Designing a minibinder against a metal-dependent hydrolase

The target is a metal-dependent hydrolase from Deinococcus, or possibly one domain of it.

Target sequence: MTRGELLVTVKRQERAETVVTRWMRQRAAAVLTERMQVCLERVAPFSIQHDGAFQLRRMTTRWGSCTRGGRLIFNPLLVQAPKDCIDYVLIHELCHTRDFGHSSSYYALLGRILPGWKQLRSRLNRVVEMTHHVSPG

Starting binder: MSLLRALYDFLDAFAENLARFASLSEEEAEREFDEFFERFWRNFFFLARGGSEELSAFGRRFRRNYREFFREALRPVLREFRR

Modelled complex:
């Protein structure tokens, strides 16, 4: 195998990774933009205002985050969850633009917007916590 | 390992196999993808194992949505890769 053949193989794999990543990000942006508009309408009565802008970031330990400046960041893979779970994550991060911590006032606010949020969190946490690979013994 | 890590490992594995899928007809690529998906996720069914029926139903719905998501994307992704 020549050095040129190795470079062609590396470039083809890099193209495959680029195409898959681009597709995933485009799909995630489309779905999350749609759900964000729904979520913004849902939180508006509770005095949460946000322009709906977000970034997509590969994250292996969480579905979303909010910076102290109110910037929203979401895992592209979130779009594979059921819509109610997607909306929970979006609303969870939108609530952080008003209350950055996880105080009792934060959970009271979340509970008024999304009364069933505890069940949705439990389902998503079990998905994340069930990341342990179990070999049949 | 987190499920999110396993999902990204799947994306990496999918990308590693894209050239192979691209060498097949659309119908053959879909069948190969289905087999690839099943083989990759065989040992990750713990969402359904030993859990409540509610958790099991959630796990099955998540897996089905995940499979459908990639299945629907297969042809557009292969078309872009072939260019």
């Amino acid at each position: 195998m020549t050095r040129g053949e190795l470079l062609v193989t590396v470039k083809r794999q890099e193209r495959a990774e680029t195409v898959v990543t681009r597709w995933m990000r485009q799909r995630a942006a489309a779905v999350l933009t749609e759900r964000m508009q729904v979520c913004l309408e849902r939180v508006a009565p509770f005095s949460i205002q946000h322009d709906g802008a977000f970034q997509l970031r590969r994250m292996t330990t969480r579905w979303g985050s909010c910076t102290r400046g109110g910037r929203l960041i979401f895992n592209p893979l979130l779009v594979q969850a059921p819509k109610d779970c997607i909306d929970y994550v979006l609303i969870h991060e939108l609530c952080h633009t008003r209350d950055f911590g996880h105080s009792s006032s934060y959970y009271a606010l979340l509970g008024r917007i999304l009364p069933g949020w505890k069940q949705l969190r439990s389902r998503l946490n079990r998905v994340v916590e069930m990341t342990h690979h179990v070999s049949p013994g | 390992m987190s499920l999110l890590r396993a999902l990204y490992d799947f994306l990496d594995a999918f990308a590693e196999n894209l050239a192979r899928f691209a060498s097949l007809s659309e119908e053959e690529a879909e069948r190969e993808f289905d087999e690839f998906f099943e083989r990759f996720w065989r040992n990750f069914f713990f969402l359904a194992r030993g859990g409540s029926e509610e958790l099991s139903a959630f796990g099955r719905r998540f897996r089905r949505n995940y499979r459908e998501f990639f299945r629907e994307a297969l042809r557009p992704v292969l078309r872009e890769f072939r260019r």

All structures and outcomes here come from computation, and no affinity has been measured.

1. The first candidate is L47Q+E80G. Binder L47, in helix 2, only grazes target M130, while E80, in helix 3, forms a salt bridge with target R22, rests on V19 and makes a backbone hydrogen bond to R15. Predicted affinity decreases, so the starting binder remains the working design. G80 has no lasting contact, Q47 just brushes target T131 and S135, and the binder shifts. Glycine gives up a charge pair and tends to weaken helices, a plausible cause, though the two edits are not separated.

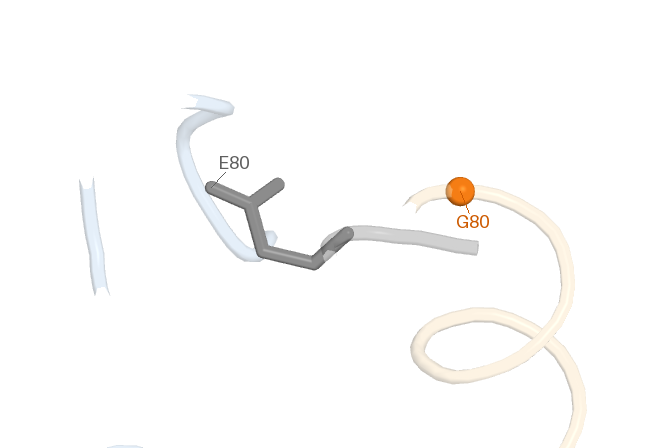
E80G, with the old binder overlaid on the new pose and the old side chain gray, the new residue orange and no target residue (blue in these close-ups) near enough to draw. Dashes in these pictures mark polar contacts in a single prediction; the text counts only contacts that most of the models share.

2. A73I changes a helix 3 alanine that lies against target W23. The edit is predicted to improve binding, and this candidate becomes the working design. I73 touches the same tryptophan, and its larger hydrophobic side chain probably covers the ring better. Hydrogen bonds also appear elsewhere, between the backbones of binder L3 and target V127 and from binder N65 to the backbone of target Q80.

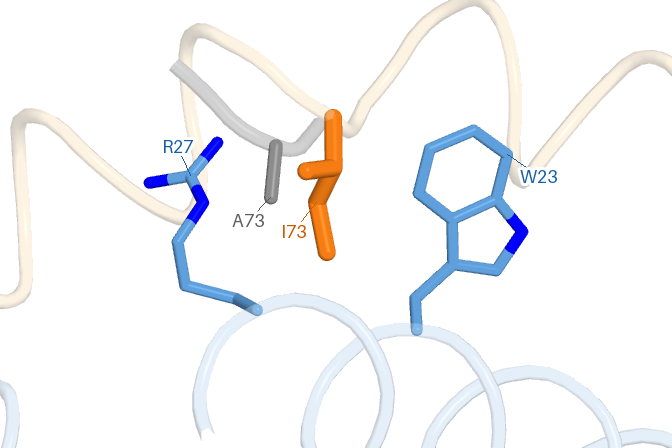
A73I with target W23 and R27.

3. In L4I+R61F, the helix 1 leucine being replaced nestles among target T60, T61, W63, L77 and V128, and the helix 3 arginine leans on target P82. The result is a large predicted loss, and neither edit is kept. The binder docks differently: I4 has no stable partner, and F61 lands on target W23, M24, R27, V79 and Q80. The new aromatic ring may favor a competing arrangement, but either edit could contribute.

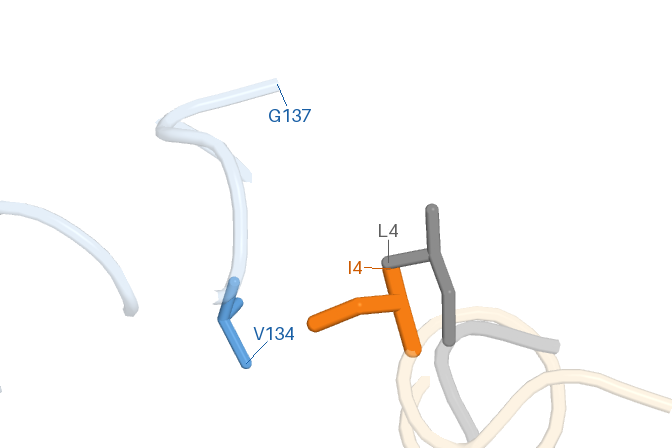
L4I with target V134 and G137, the old binder overlaid on the new pose.

4. F58Q replaces a helix 3 phenylalanine surrounded by target P82, C85, R123 and V127. Predicted binding is reduced, and F58 stays. Of those partners, Q58 retains only R123. A polar amide is presumably a poor substitute for a broad ring on this mostly nonpolar patch.

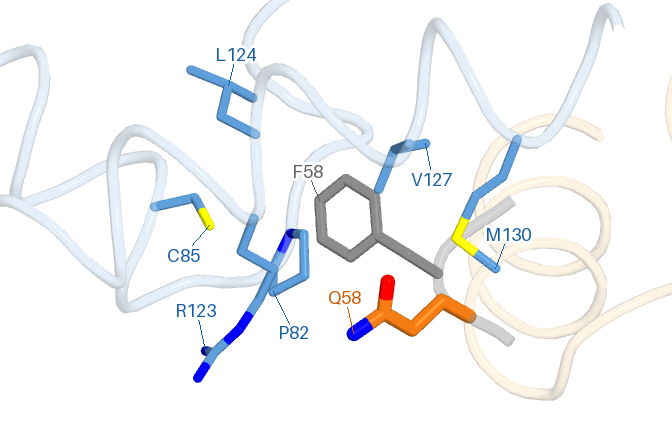
F58Q with target P82, C85, R123, L124, V127 and M130.

5. Next comes L55H+E72F. Binder L55, in a loop, touches target R126, and E72, in helix 3, pairs with the charge of target R27. Predicted binding is essentially unchanged, and the working design stands. Neither H55 nor F72 holds a contact with the target. Both original interactions therefore seem dispensable, perhaps because water competes well for exposed salt bridges, although opposing effects could be cancelling.

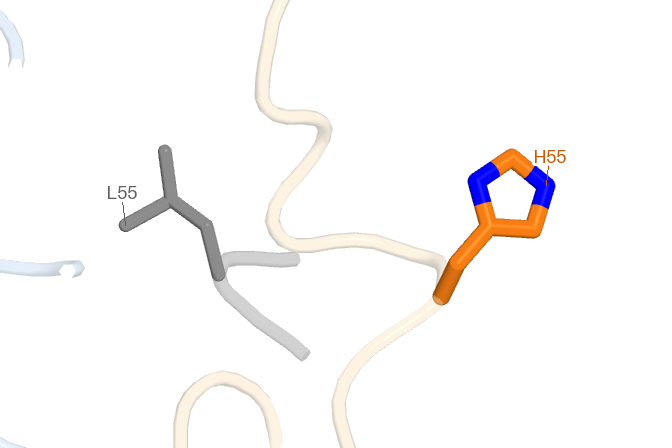
L55H, with the old binder overlaid on the new pose and no target residue within drawing range.

6. Y8I+E54D alters a helix 1 tyrosine that lies against target R58, N75 and L77 and hydrogen-bonds to N75, along with a loop glutamate paired with target R123. By the model, this candidate is less likely to bind, and it is set aside. D54 preserves the salt bridge, whereas I8 touches only target T60 and L77, and the binder shifts. Position 8 is the likelier cause, since isoleucine has neither the reach nor the hydroxyl of tyrosine.

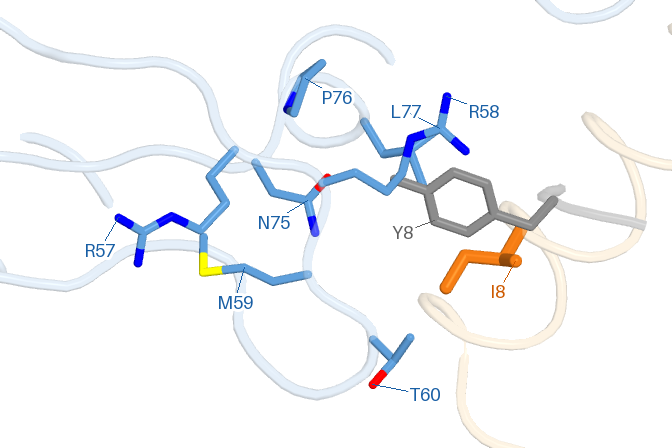
Y8I with target R58, T60, N75, L77 and their neighbors.

7. L18A+E72Y edits a helix 1 leucine resting on target A16 and the glutamate paired with target R27. Predicted affinity decreases sharply, and both edits are dropped. The model cannot place the binder reliably, so there are no new contacts to interpret. Because candidate 5 tolerates an aromatic residue at 72, suspicion falls on the loss of hydrophobic bulk at 18, without proof.

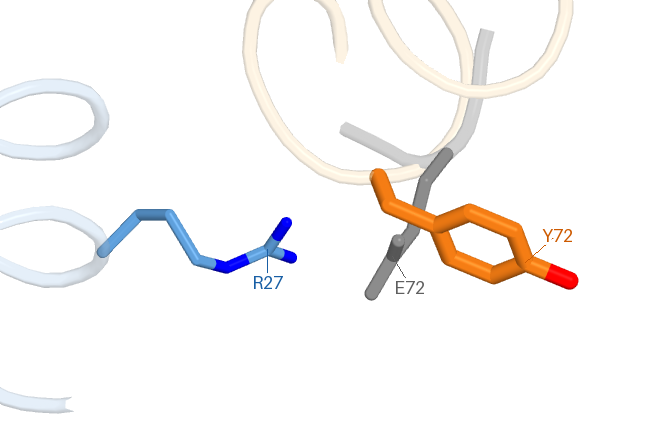
E72Y with target R27, the variant overlaid on the earlier design's pose.

8. F14L exchanges a helix 1 ring that sits against target V20 for a smaller aliphatic group. This is predicted to impair binding, so F14 is retained. L14 scarcely reaches V20, and the backbone hydrogen bond between binder L3 and target V127 disappears. Being hydrophobic is apparently not enough here: the side chain must also span the gap.

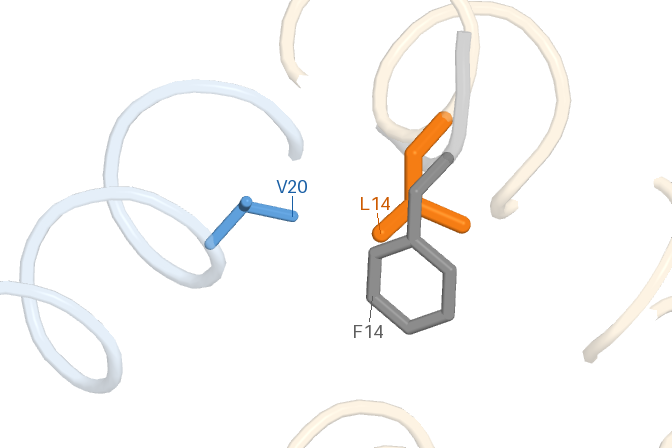
F14L with target V20.

9. M1N+S2F changes the binder's N-terminus, where M1 has no regular partner and S2 both touches target V128 and hydrogen-bonds to its backbone. Predicted binding is greatly reduced, and the working design is kept. N1 skims target T60 and V128, while F2 lies against T131 and H132. The binder also loses the L3 backbone bond to target V127 and the D12 salt bridge to target R58. A bulky ring in place of a small hydrogen-bonding residue may unseat helix 1, though M1N could share the blame.

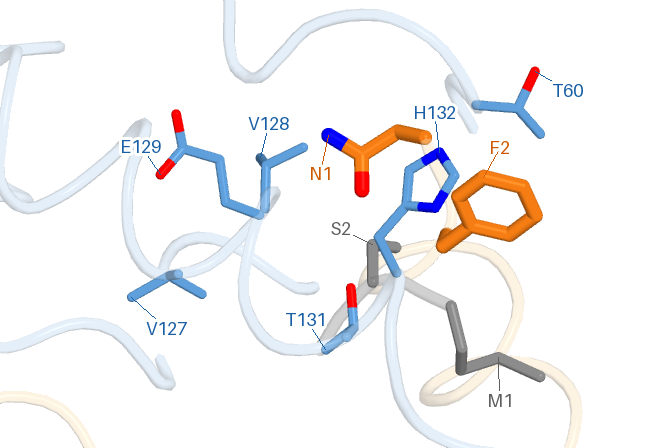
M1N+S2F with target T60, V127, V128, E129, T131 and H132.

10. I73V+P76G trims two helix 3 residues that both contact target W23. A large predicted loss follows, and the edits are discarded. No dependable docked structure emerges. Both edits remove nonpolar surface beside the tryptophan, and glycine adds flexibility where proline is rigid, so weaker packing and a looser helix are both possible explanations.

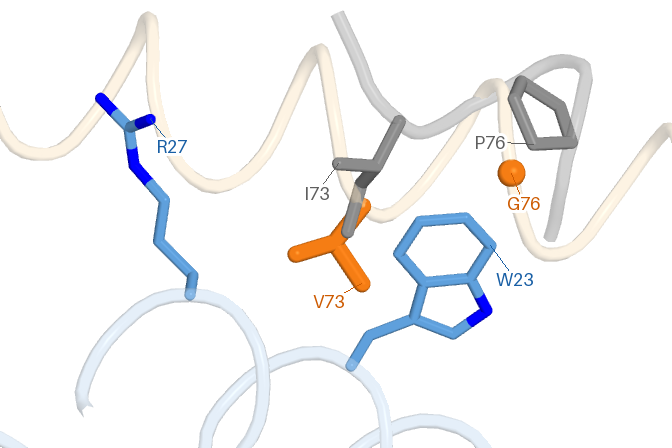
I73V+P76G with target W23 and R27.

11. In S52N+F62L, the loop serine only just reaches target R126, and the helix 3 phenylalanine contacts target W63, Q80 and A81. Predicted affinity increases, and both edits join A73I in the working design. N52 has no persistent contact, while L62 keeps those three partners and adds target V127. Nearby, binder F58 now reaches target L124. The smaller leucine may let helix 3 settle more snugly, but an indirect contribution from S52N cannot be excluded.

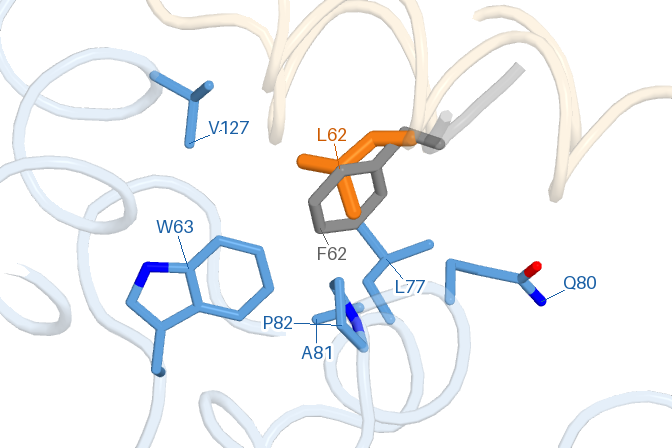
F62L with target W63, L77, Q80, A81, P82 and V127.

12. L4I now appears alone, at a leucine that contacts target T60, W63, L77 and V128. Predicted binding is reduced, and L4 stays. The binder shifts, with I4 lying along the target loop from T60 to W63 and leaving L77 and V128. Binder S2 loses its hydrogen bond to the target T60 backbone, and L3 its bond to V127. Isoleucine branches closer to the backbone than leucine, which may make the original seating harder to maintain.

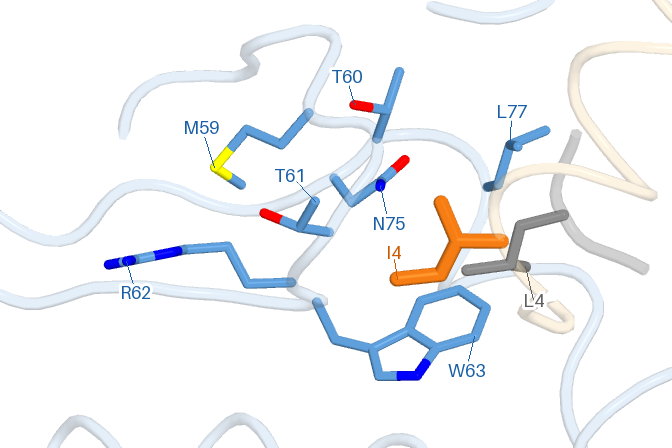
L4I with target M59, T60, T61, R62, W63, N75 and L77.

13. L4I+Y8E combines that edit with one at the tyrosine, which now touches target M24, R58, M59 and L77 and hydrogen-bonds to N75. This candidate is much less likely to bind, by the model, and is not adopted. The binder shifts, I4 again lies along the target loop, and E8 touches only target L77, forming no salt bridge with R58. The loss exceeds that of L4I alone, suggesting that the tyrosine's ring and hydroxyl matter, in agreement with candidate 6.

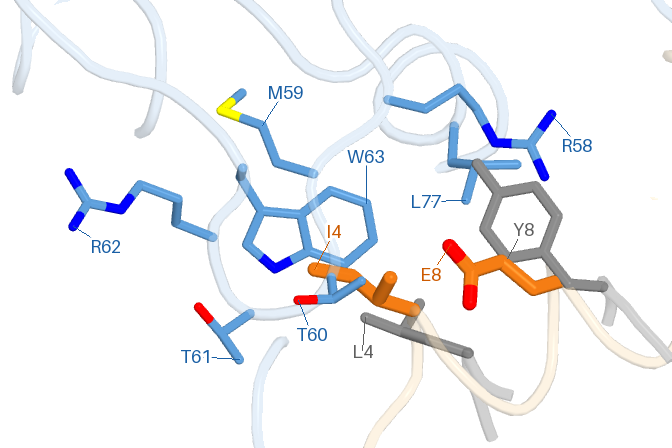
L4I+Y8E with target R58 through W63 and L77.

14. V77A shortens a helix 3 valine that rests on target W23. Predicted affinity decreases steeply, so V77 remains. A77 no longer holds contact with the target, and in helix 1, binder Y8 and A19 lose touch with target M24 and R12, respectively. Removing just two methyl groups appears to take away an important support beside the tryptophan.

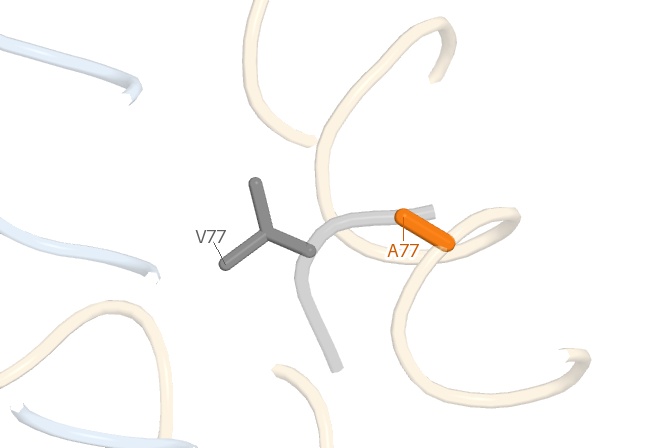
V77A, with the old binder overlaid on the new pose and no target residue close enough to show.

15. F58Q returns on the updated working design, where the ring contacts target P82, C85, R123, L124 and V127. It is predicted to impair binding severely, and F58 is again kept. Q58 touches only target R123, as in candidate 4. The heavier penalty may reflect the ring's fuller packing in this design, which leaves more to lose.

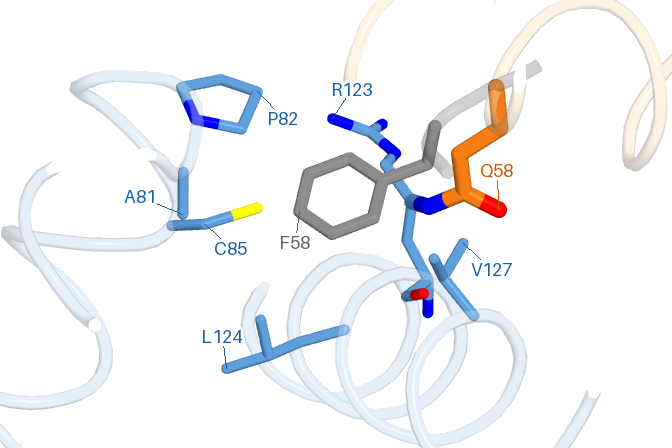
F58Q with target A81, P82, C85, R123, L124 and V127.

16. A15I+E68R enlarges a helix 1 alanine that touches target E17 and reverses the charge of a helix 3 residue with no steady partner. The outcome is a predicted loss, and the working design stands. R68 also finds no partner. I15 adds target A16 and V20, but binder L3, R5 and Y8 each lose an interaction. The extra bulk may lever helix 1 out of position, although neither edit is tested alone.

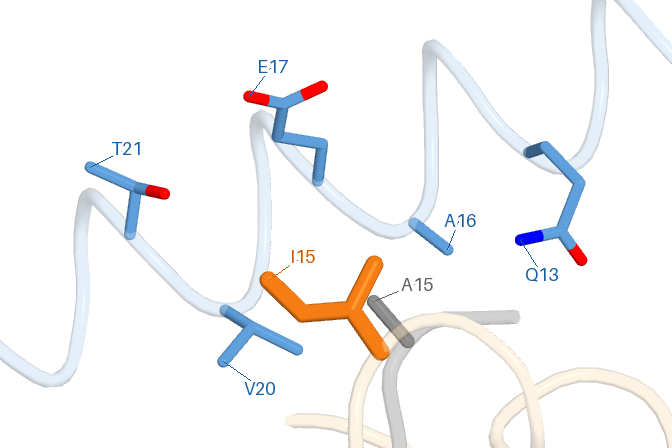
A15I with target Q13, A16, E17, V20 and T21.

17. L4I+E68R pairs edits at the leucine among target T60, W63, L77 and V128 and the glutamate that lacks a partner. Predicted binding is about the same, so neither is carried forward. This time I4 keeps all of the leucine's partners and takes over from L3 the backbone hydrogen bond to target V127, while binder R5 gains a salt bridge with target E129. Isoleucine can thus be accommodated in the original site. Since R68 makes no contact, the structure does not explain why this candidate fares better than L4I alone.

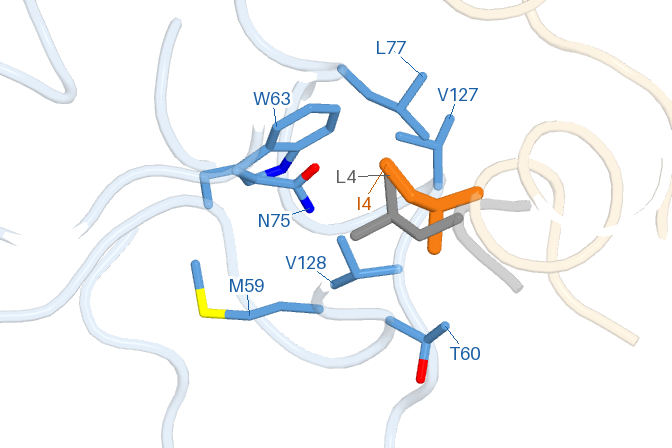
L4I with target M59, T60, W63, N75, L77, V127 and V128.

The best design overall is candidate 11, which carries S52N+F62L+A73I and shows a large predicted gain over the starting binder, with a confidently modelled interface.

Final binder: MSLLRALYDFLDAFAENLARFASLSEEEAEREFDEFFERFWRNFFFLARGGNEELSAFGRRLRRNYREFFREILRPVLREFRR

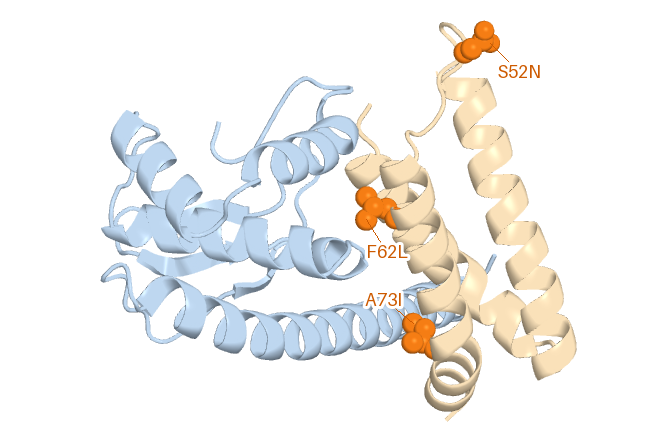
The final complex, with the target pale blue, the binder pale orange and the side chains that differ from the start as orange spheres.

The predictions favor a binder whose helices 1 and 3 present well-fitted hydrophobic side chains to this target. On helix 3, they favor isoleucine at 73 and valine at 77 against target W23, phenylalanine at 58 on the patch around target P82, C85 and V127, and, less certainly, leucine at 62 beside target W63. On helix 1, they favor phenylalanine at 14 to reach target V20 and tyrosine at 8 to pack on target L77 and hydrogen-bond to N75. Leucine is the safer choice at 4. Paired edits tentatively support a small polar residue at 2, alanine at 15, leucine at 18 and glutamate at 80, while the contacts of 55 and 72 seem to matter less.

The models disfavor shrinking the side chains around target W23 or V20, replacing the rings at binder positions 8 and 58, and probably adding bulk at 2, 15 or 61. Many predicted losses also break the backbone hydrogen bond between the start of helix 1 and target V127, so that bond appears worth preserving.